# Reading an antibody interface on a cupredoxin-like domain

The target is an EfeO-type cupredoxin-like domain-containing protein from Myxococcia.

Target sequence: MRTTNGSRTRARSALALVALIAAAVGCHGPMHGGHHGFTSDTGTIQVVTTEIGGKNVFIPSTIVVTSGHPVKLSIFNTTDVPHGFAIPALNVAEVLPAKAEHEIELPALEGHQVLQIKCHLHEKHRTATLVVLPAREGH

Starting antibody, heavy chain (H:) then light chain (L:), each numbered sequentially from its first residue: VH: EVQLVESGGGLIQPGGSLRLSCAASGLTDNDYDMHWVRQAPGKGLEWVSVLKFNGNIYYADSVKGRFTISRNNSKNTLYLQMNSLRAEDTAIYYCARYEDAEDVSWGQGTLVTVSS VL: DIQMTQSPSSVSASVGDRVTITCRASQGINTLVAWYQQKPGKAPQLLIYAAAYLASGVPPRFSGSGSGTDFTLTITSLQPEDFASYYCQQSNFDYPWTFGGGTKVEIK

The two are predicted to dock like this:
Amino acid sequence: MRTTNGSRTRARSALALVALIAAAVGCHGPMHGGHHGFTSDTGTIQVVTTEIGGKNVFIPSTIVVTSGHPVKLSIFNTTDVPHGFAIPALNVAEVLPAKAEHEIELPALEGHQVLQIKCHLHEKHRTATLVVLPAREGH
Amino acid sequence: EVQLVESGGGLIQPGGSLRLSCAASGLTDNDYDMHWVRQAPGKGLEWVSVLKFNGNIYYADSVKGRFTISRNNSKNTLYLQMNSLRAEDTAIYYCARYEDAEDVSWGQGTLVTVSS
Amino acid sequence: DIQMTQSPSSVSASVGDRVTITCRASQGINTLVAWYQQKPGKAPQLLIYAAAYLASGVPPRFSGSGSGTDFTLTITSLQPEDFASYYCQQSNFDYPWTFGGGTKVEIK
């Protein structure tokens, strides 16, 4: 009789990582709101959850947003198992299906916050940080 | 393949002590949580304690102050020291290895009977 | 502590039947629910994690659903090897872990 950890190949899925980091921080154009990290041309923040060297990580590990408007995230899970994307302070907990992209929208947030992002399915998954900066006055 | 074998159960009078062992094989590291879960005869499952990968320890209120969980990593063995035993502690005691939500392994259990 | 209220406590069913077991958490736990199968005289085995995901080797006739406080385990075509007890468990990293009272699935 086998245990539940039999045929999973988590450590072997790392090869797809690099394709998602081509979007540069500092995309130009009308992307007001101060979102920082890898973005698409539509302003959606791109995030990857993946395994590097036996460790599950979020890339990028720090996401900076500006208060006052909703934040769209697209999260791609490169691994063979589902992972979590949770922000406990906001009561957000989304399951990221294996080898699939999952989109979420966070509500408009108050500024001056530093919030933990974690995987609620894998406690040892390295955490990430959501930083919410105040909106610029007079804009 | 991970295998877990509990031992140390038996018959004991109320107020007595027992030490349970859970020997693990098929492991290459210590980066997982180990749990004790018990099941009284004819009843459901009740969580008892955890020793986490980071060394943090938690107990159910019903056993706090009487039971102590520990691990000897060189022997790959988990322990449950049970003191001041009561009749309601009578159960099959299982150890369980929690790697991740999708990866939980259980031993076969060891019976502890507490009666006069 | 989070209480898990499981129903029914038992089900009499025939091979081929659809069986539904429910579990209610006393407060919201997102999808942090596991389901275990326990055959007589054996240890529990993980069946479903994160409310809806099958553990390795679990046949597709098993499914789980739910989020928040209400969760369901369904067996769509009961097989002889499925006669066992089933437990839900809140698997939050806030301890203690708690189990539902169990559901015994028996042959009719």
């Amino acid at each position: 009789m086998r245990t539940t950890n039999g045929s999973r190949t988590r450590a072997r899925s790392a090869l797809a990582l690099v394709a998602l980091i081509a979007a540069a921080v500092g995309c130009h154009g009308p992307m007001h709101g101060g979102h920082h990290g890898f973005t698409s041309d539509t302003g959606t923040i791109q995030v990857v959850t993946t395994e590097i060297g036996g460790k599950n990580v979020f890339i990028p590990s720090t996401i900076v947003v500006t208060s006052g408007h909703p934040v769209k995230l697209s999260i791609f899970n490169t691994t063979d198992v589902p992972h979590g994307f949770a922000i406990p302070a906001l009561n957000v907990a989304e399951v990221l299906p294996a080898k699939a992209e999952h989109e979420i929208e966070l509500p408009a947030l108050e500024g001056h916050q530093v919030l933990q992002i974690k995987c609620h399915l894998h406690e040892k998954h390295r955490t990430a940080t959501l930083v919410v900066l105040p909106a610029r006055e007079g804009h | 393949e991970v295998q877990l074998v509990e031992s140390g159960g038996g018959l004991i009078q109320p107020g007595g002590s027992l030490r349970l062992s859970c020997a693990a094989s098929g492991l290459t590291d210590n980066d997982y949580d180990m749990h004790w879960v018990r099941q009284a005869p004819g009843k459901g499952l009740e969580w008892v304690s955890v020793l986490k990968f980071n060394g943090n320890i938690y107990y159910a209120d019903s056993v706090k102050g009487r039971f102590t969980i520990s691990r000897n990593n060189s022997k790959n063995t988990l322990y449950l020291q049970m003191n001041s035993l009561r009749a309601e502690d009578t159960a099959i005691y299982y150890c369980a290895r929690y790697e991740d939500a999708e990866d939980v392994s259980w031993g076969q259990g060891t019976l502890v009977t507490v009666s006069s | 502590d989070i209480q898990m209220t499981q129903s029914p406590s038992s089900v009499s069913a025939s091979v081929g039947d659809r069986v539904t077991i429910t579990c209610r958490a006393s407060q919201g736990i997102n999808t942090l629910v596991a389901w275990y199968q326990q055959k007589p005289g054996k240890a529990p085995q993980l069946l479903i994690y994160a409310a809806a995901y099958l553990a390795s080797g679990v046949p597709p006739r098993f499914s789980g659903s739910g989020s928040g406080t209400d969760f369901t385990l369904t067996i769509t075509s009961l097989q002889p090897e499925d006669f066992a007890s089933y437990y839900c468990q809140q698997s939050n990293f806030d301890y203690p872990w708690t189990f539902g009272g169990g559901t015994k699935v028996e042959i009719k």

Everything reported here, structures and outcomes alike, comes from computation and not from measurement at the bench.

## CDR-H3 and the light-chain loops

Take H:D103S in CDR-H3 together with L:F93L in CDR-L3: would you estimate that the pair improves, impairs or maintains binding? It likely impairs it. H:D103 only grazes target T4 and N5, and S103 has no lasting contact. L:F93 lies against target E123, whereas L93 rests on target H120 in a shifted pose. The salt bridge from H:E99 to target K124 also disappears. Losing the aromatic ring at L:93 may matter, but two mutations and a moved pose leave the cause open. The parent sequence stays as it was.

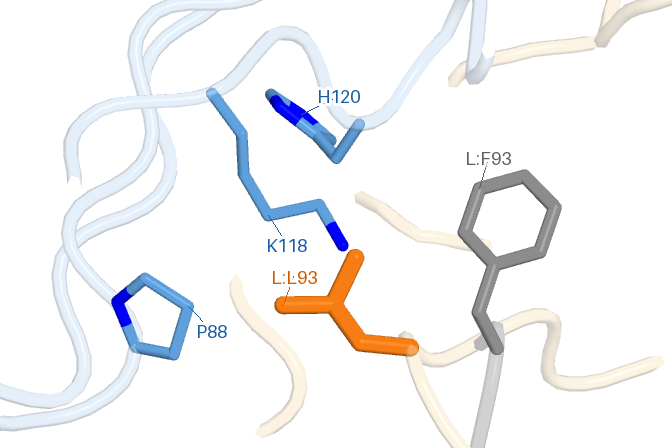
Close-up of L:F93L, with the old side chain gray, the new one orange and target P88, K118 and H120 blue, the old binder being laid onto the new pose. The close-ups each come from a single predicted structure, whose polar contacts are dashed; the text follows the consensus of the predictions, so the two can differ.

Now combine H:Y32D in CDR-H1, H:E102D in CDR-H3 and L:N30H in CDR-L1. Do they weaken or strengthen the binder's grip on the target? The prediction is that they strengthen it, so all three carry forward into a new parent sequence. H:Y32 hardly meets target K124, while D32 forms a salt bridge with it. L:N30 touches only target A93; H30 hydrogen-bonds to N91, through both that residue's backbone and its side chain, and covers N91, V92 and A93. H:D102 gives up E102's contacts with target V81 and H122, and the H:D31 and H:E99 bonds to K124 go too, while H:Y98 gains packing on E123. A negative charge facing a lysine is a sensible inferred benefit, though the trial cannot separate it from the other changes.

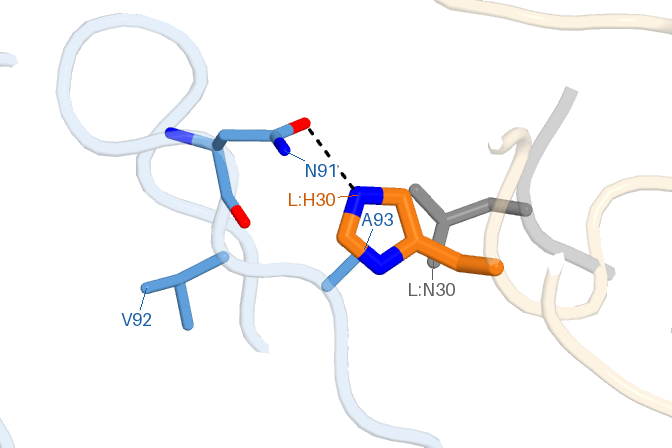
Close-up of L:N30H with target N91, V92 and A93.

Does changing three contact residues at once, with H:F53W in CDR-H2, L:Y53M in CDR-L2 and L:F93I in CDR-L3, hurt the binder's binding? Yes, the model expects a large loss, and the parent sequence is kept. In the parent, H:F53 covers target E123 and K124, L:Y53 sits on P82 and V95, and L:F93 fills a patch made by A86, P88 and A93. For the variant, the prediction gives no placement reliable enough to read new contacts from. The contacts therefore cannot say which replacement does the damage.

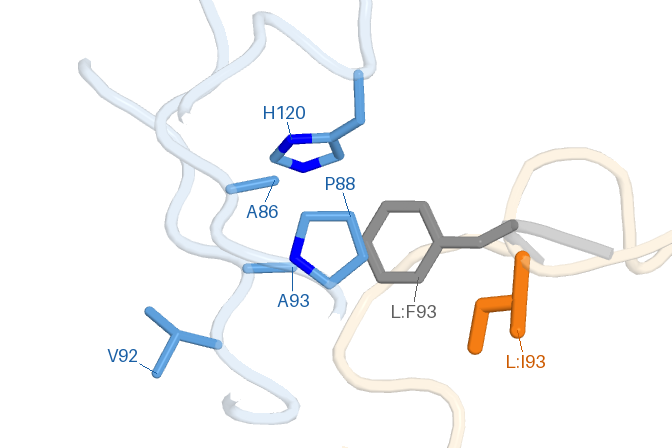
Close-up of L:F93I with target A86, P88, V92, A93 and H120, the variant being laid onto the earlier design's pose.

Any binding penalty from H:A101L in CDR-H3, L:Y49F in the framework and L:A50N in CDR-L2? Yes, a large one is predicted, and none of the three is kept. H:A101 pairs backbone to backbone with target L121 and also packs against it. L101 reaches both L121 and E123, but that backbone pairing is gone. L:F49 loses Y49's faint touch on P82, while L:N50 settles more firmly on L121. Elsewhere, the salt bridge from H:D32 to K124 is lost and one from H:E99 returns. A reasonable inference is that the bulkier side chain at H:101 does not suit the close backbone approach.

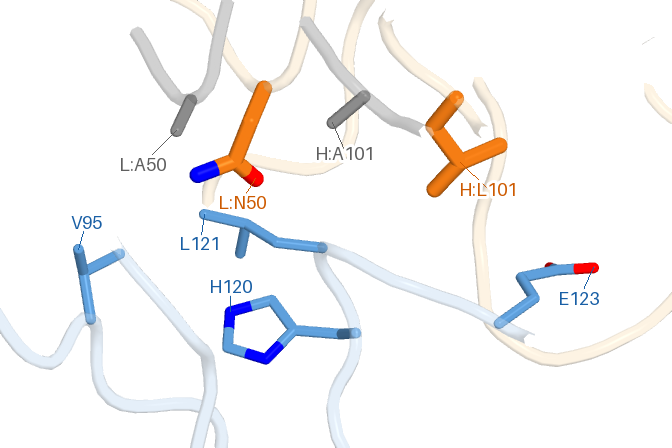
Close-up of H:A101L and L:A50N with target V95, H120, L121 and E123.

## CDR-H1 and CDR-L1, facing K124 and H120

How would you rate H:D31Y in CDR-H1, L:L32V in CDR-L1 and L:Y53F in CDR-L2: better, worse or neutral for binding? Likely much worse, so the parent sequence does not change. H:D31 holds target K124 through a salt bridge, and Y31 only skims that lysine. L:L32 packs on H120, but the smaller V32 scarcely reaches it. L:F53 still covers P82 and V95, just as Y53 does. The pose moves, and L:H30 loses its packing on V92. The missing negative charge opposite K124 is the likeliest inferred cost, although the three mutations are not separated.

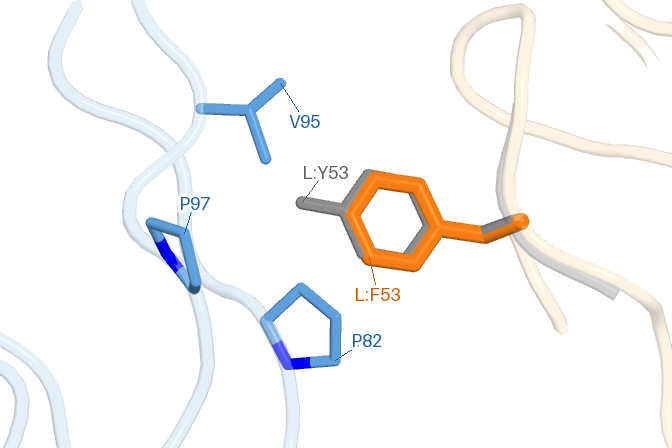
Close-up of L:Y53F with target P82, V95 and P97.

Suppose H:D31Y comes with different partners, H:D33P beside it in CDR-H1 and L:T31N in CDR-L1. Is the grip on the target stronger or weaker? Weaker, according to the prediction, and the parent sequence is retained. H:Y31 makes no steady contact where D31 had its salt bridge to K124. H:D33 places a negative charge near the equally negative target E123; P33 removes that clash and packs on E123. L:N31 turns T31's light touch on V95 into packing and adds a hydrogen bond to H120. H:Y98, however, loses E123. The inference is that these gains do not repay the lost charge pair at K124.

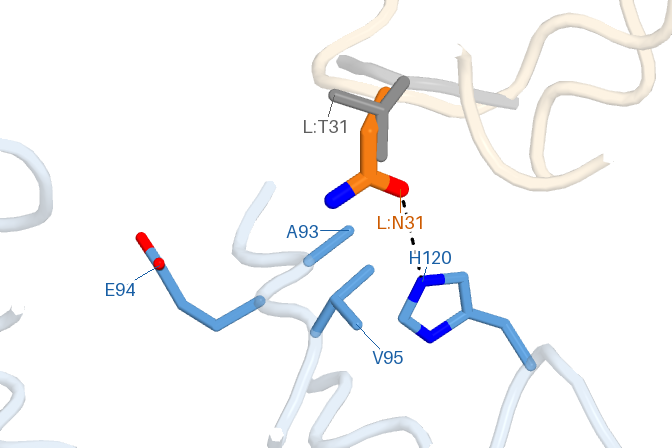
Close-up of L:T31N with target A93, E94, V95 and H120.

Do H:D100N in CDR-H3, L:T31S and L:L32F in CDR-L1 hurt binding? No, it is predicted to stay about the same, and the parent sequence remains in place. H:N100 keeps D100's packing on target H122, and L:S31 grazes V95 much as T31 does. L:F32 still covers H120 and extends to A93. Framework L:Y49 picks up P82, and L:A50 picks up L121. The added contacts bring no expected gain, a reminder that more touching surface need not mean tighter binding. Asparagine is close to aspartate in size, which may be why the packing survives.

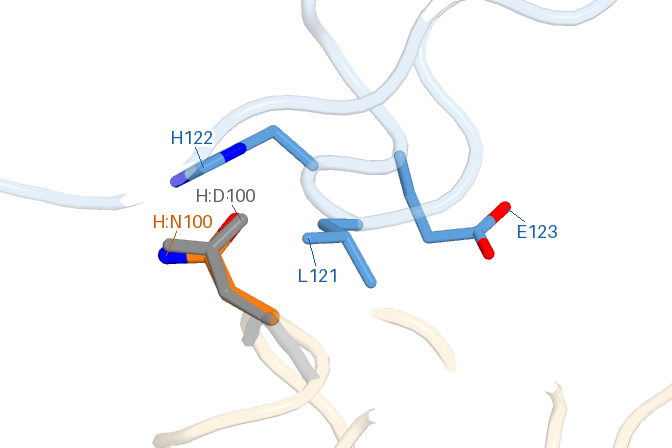
Close-up of H:D100N with target L121, H122 and E123.

## CDR-H3 beside CDR-L1

Any binding penalty from reversing a charge in CDR-H3 with H:E99K alone? None; it is a predicted bonus, and K99 joins the parent sequence. In the current pose E99 no longer bridges to target K124. It merely brushes E123, and K99 does the same, so the listed contacts do not explain the improvement. One inference is that a positive charge is more welcome than a negative one in the neighborhood of acidic E123. Because this is a single mutation, the expected gain belongs to it alone.

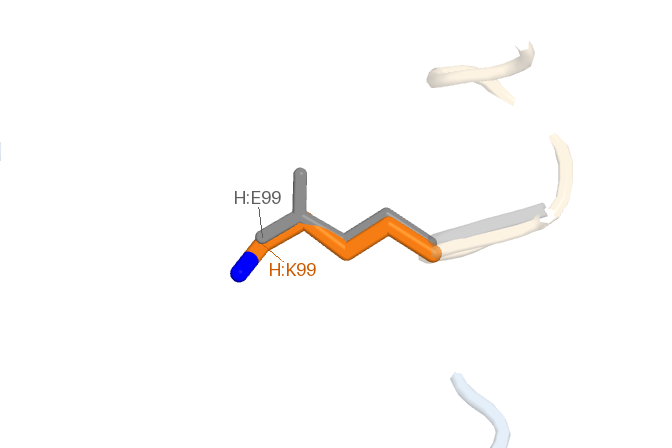
Close-up of H:E99K, with no target residue close enough to be drawn.

What is your estimate for H:D100N in CDR-H3 with L:H30L and L:L32F in CDR-L1? Likely a severe impairment, and the parent sequence holds. H:D100 packs on target H122, and its side chain hydrogen-bonds to the backbone of E123; N100 keeps only the packing. L:H30 hydrogen-bonds to N91 and packs on N91, V92 and A93, while L30 just packs on P88 and N91. L:F32 stays on H120. The pose shifts, costing L:Y53 its hold on P82 and L:F93 its hold on A86 and P88. Leucine cannot replace histidine's hydrogen bond, a plausible contributor among several.

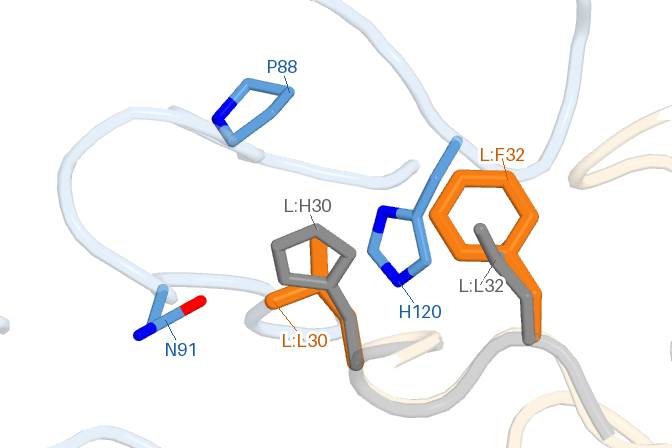
Close-up of L:H30L and L:L32F with target P88, N91 and H120, the old binder being laid onto the new pose.

Does L:T31K, on its own in CDR-L1, tighten or loosen the predicted grip? Neither; it is essentially unchanged, so the parent sequence is not replaced. T31 barely meets target V95, and K31 packs against it. L:Y49 also gains P82, and L:A50 gains L121. The contacts look richer, yet the forecast does not move. A fair inference is that this position lies at the edge of the interface, where a longer side chain finds little of value.

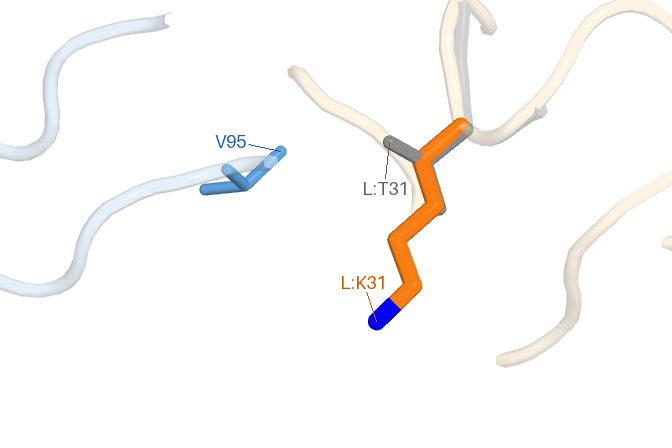
Close-up of L:T31K with target V95.

Is binding hurt by two aromatic changes in CDR-H3, H:Y98F and H:A101F, made along with L:L32Y in CDR-L1? Yes, badly, by the model's reckoning, and the parent sequence survives. H:Y98 packs on target E123; F98 instead hydrogen-bonds to K124 through its own backbone. H:F101 packs on L121 and E123 but loses A101's backbone pairing with L121. L:Y32 has no steady contact, whereas L32 sits on H120. The pose shifts and the charges regroup: H:D29, H:D31 and H:D32 let go of K124, H:D33 takes it up, and H:D31 turns to target K55. Bulk at H:101 again accompanies the loss of backbone pairing, which suggests, without proving, that the site needs a small residue.

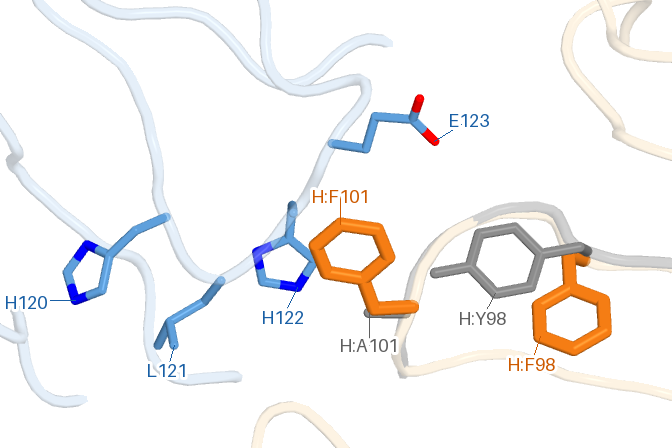
Close-up of H:A101F and H:Y98F with target H120, L121, H122 and E123, the old binder being laid onto the new pose.

## CDR-H2, CDR-H1 and CDR-L3, around E123 and the strands

Any penalty from H:F53N in CDR-H2 and L:F93Y in CDR-L3? Yes, a plain one is expected, and the parent sequence stands. H:F53 spreads over target E123 and K124, but N53 scarcely touches K124. L:Y93 keeps F93's packing on A86 and P88, drops A93, and hydrogen-bonds to the backbone of V92. L:Y49 gains P82. Asparagine is smaller and lacks an aromatic face, so it probably covers this patch poorly, though L:F93Y may share the blame.

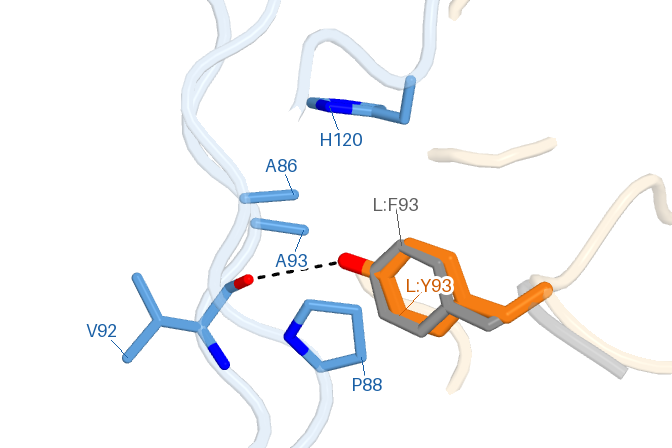
Close-up of L:F93Y with target A86, P88, V92, A93 and H120.

Lengthen the acid in CDR-H3 with H:D100E, and add L:T31N and L:L32F in CDR-L1: improved, impaired or maintained? Likely impaired, and heavily, so nothing is carried forward. H:E100 still packs on target H122 and now hydrogen-bonds to it, but D100's bond to the backbone of E123 is missing. L:N31 gains a hydrogen bond to H120, and L:F32 packs on A93 and H120. The extra length at H:100 may trade a useful partner for a poorer one; the combined trial leaves that uncertain.

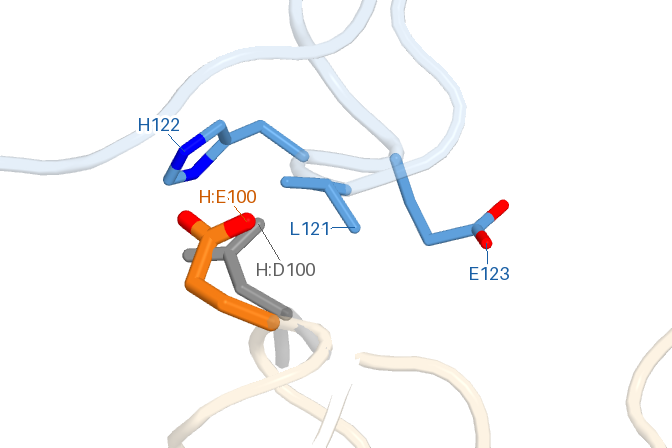
Close-up of H:D100E with target L121, H122 and E123.

Two serines come next, H:D33S in CDR-H1 and L:L32S in CDR-L1. Do they strengthen the binder's hold or weaken it? They are predicted to strengthen it, and both enter the parent sequence. H:D33 sets a negative charge close to target E123, while S33 hydrogen-bonds to that residue. L:S32 barely touches H120, giving up L32's packing, and L:F93 gains N91. Relief from like charges at E123 is the natural inference, but the trial does not isolate it from the change at L:32.

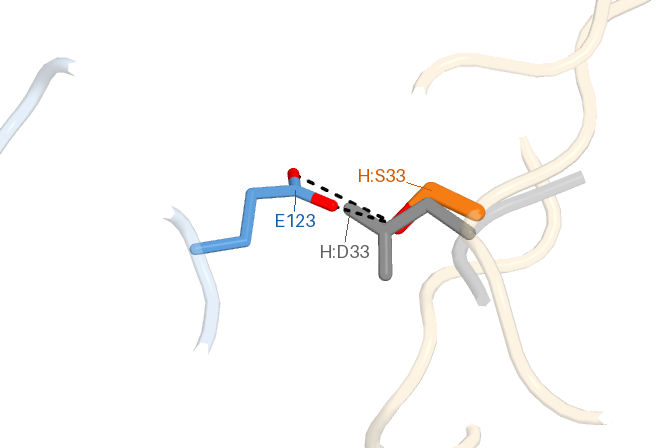
Close-up of H:D33S with target E123.

Does L:F93Y, tested alone this time, hurt the binder's binding? Yes, the prediction is a plain loss, and F93 remains in the parent sequence. F93 packs on target A86, P88, N91 and A93. Y93 has a hydrogen bond to N91 in place of that packing, and H:D100 loses its bond to the backbone of E123. The added hydroxyl probably suits this largely nonpolar patch less well than the plain ring does. With no partner mutation, the expected loss can be assigned to this change.

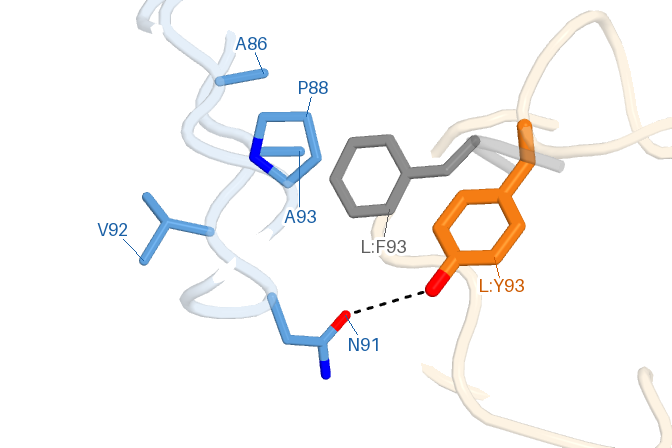
Close-up of L:F93Y with target A86, P88, N91, V92 and A93.

Is there a penalty for H:F53Y in CDR-H2 with L:T31S in CDR-L1? None, and no bonus either: the forecast is level, and the parent sequence is left alone. H:Y53 keeps F53's packing on target E123 and K124 and adds a side-chain hydrogen bond to the backbone of E123. L:S31 skims V95 just as T31 does, and L:A50 gains L121. Tyrosine keeps the aromatic ring, which may be why it is tolerated here.

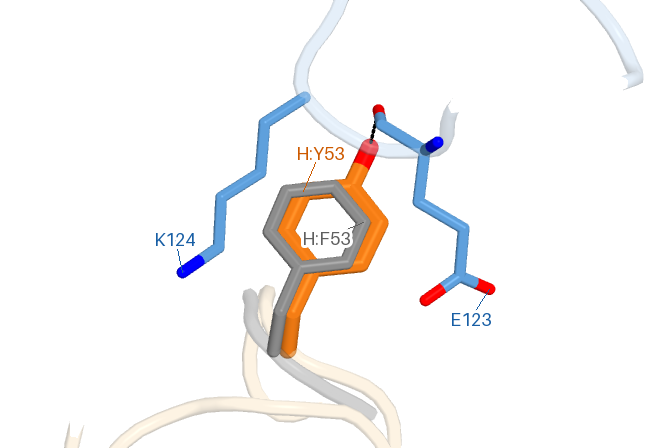
Close-up of H:F53Y with target E123 and K124.

Finally, weigh H:D32Y in CDR-H1, H:D100N in CDR-H3 and L:H30G in CDR-L1. What happens to binding? It is likely to be impaired severely, and the parent sequence is unchanged. H:D32 bridges to target K124; Y32 only brushes E123. H:N100 keeps H122 but loses the bond to the backbone of E123. L:G30 barely touches N91 and A93, where H30 packs and hydrogen-bonds. The pose shifts, H:D29 also releases K124, and new backbone bonds from H:F53 and H:K99 to E123 do not rescue the forecast. Loss of charge and of side-chain contact fits the result, with no way to rank the three.

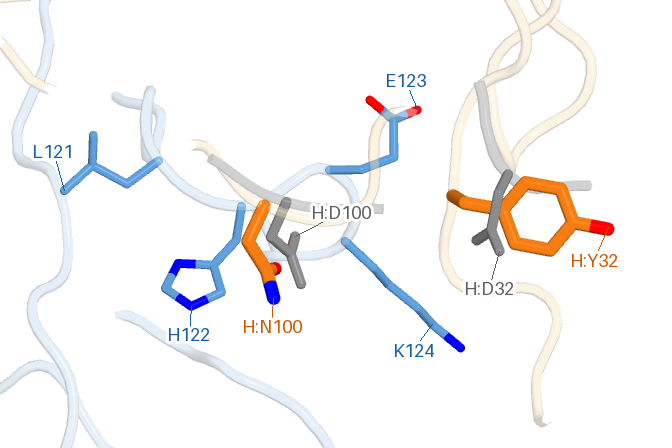
Close-up of H:D100N and H:D32Y with target L121, H122, E123 and K124.

The best design is therefore the parent sequence that entered this last trial. It carries H:Y32D, H:D33S, H:E99K, H:E102D, L:N30H and L:L32S, and is predicted to bind far better than the starting antibody.

Final sequence: VH: EVQLVESGGGLIQPGGSLRLSCAASGLTDNDDSMHWVRQAPGKGLEWVSVLKFNGNIYYADSVKGRFTISRNNSKNTLYLQMNSLRAEDTAIYYCARYKDADDVSWGQGTLVTVSS VL: DIQMTQSPSSVSASVGDRVTITCRASQGIHTSVAWYQQKPGKAPQLLIYAAAYLASGVPPRFSGSGSGTDFTLTITSLQPEDFASYYCQQSNFDYPWTFGGGTKVEIK

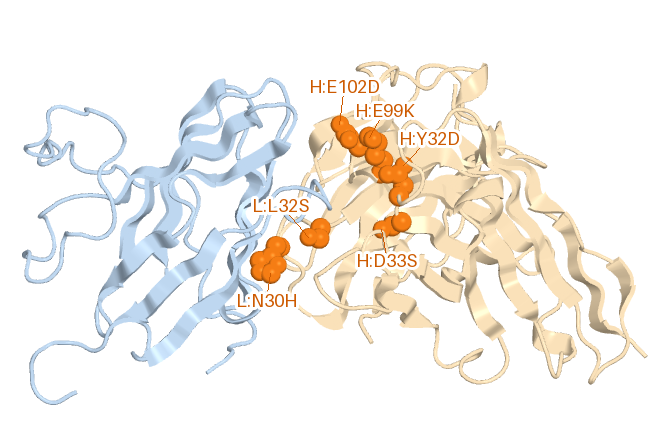
The whole final complex, with the target pale blue, the binder pale orange and the side chains that differ from the start shown as orange spheres.

## What this target wants from a binder

The predictions favor negative charge opposite target K124. H:D29, H:D31 and H:D32 all bridge to it in the final model, and every trial that replaces D31 or D32 with tyrosine is expected to lose, though always alongside other mutations.

Next door, acidic E123 calls for the opposite treatment: H:K52 pairs with it, H:S33 hydrogen-bonds to it, and H:E99K helps on its own. Avoid crowding it with more acid. H:53 favors an aromatic ring of moderate size. Phenylalanine and tyrosine look equivalent, while tryptophan and asparagine appear only in losing combinations.

At H:101, keep alanine, whose backbone pairs with L121; leucine and phenylalanine both lose that pairing in heavily losing sets. At H:100, aspartate is the safest choice. Asparagine is neutral in one combination but part of two large losses, and glutamate is part of another.

On the light chain, L:F93 should stay phenylalanine against A86, P88, N91 and A93. Tyrosine is worse even alone, and leucine and isoleucine fare badly in company. L:30 favors histidine, able to both pack and hydrogen-bond near N91. L:Y53 covers P82 and V95, and its replacements have been tried only within large losses.

L:31 is forgiving: serine and lysine change little, though asparagine appears only in losing sets. L:32 does not seem to need a greasy side chain, since serine sits in the best design. Across the whole interface, the predictions reward matched charge and well-fitted packing over simply adding contacts.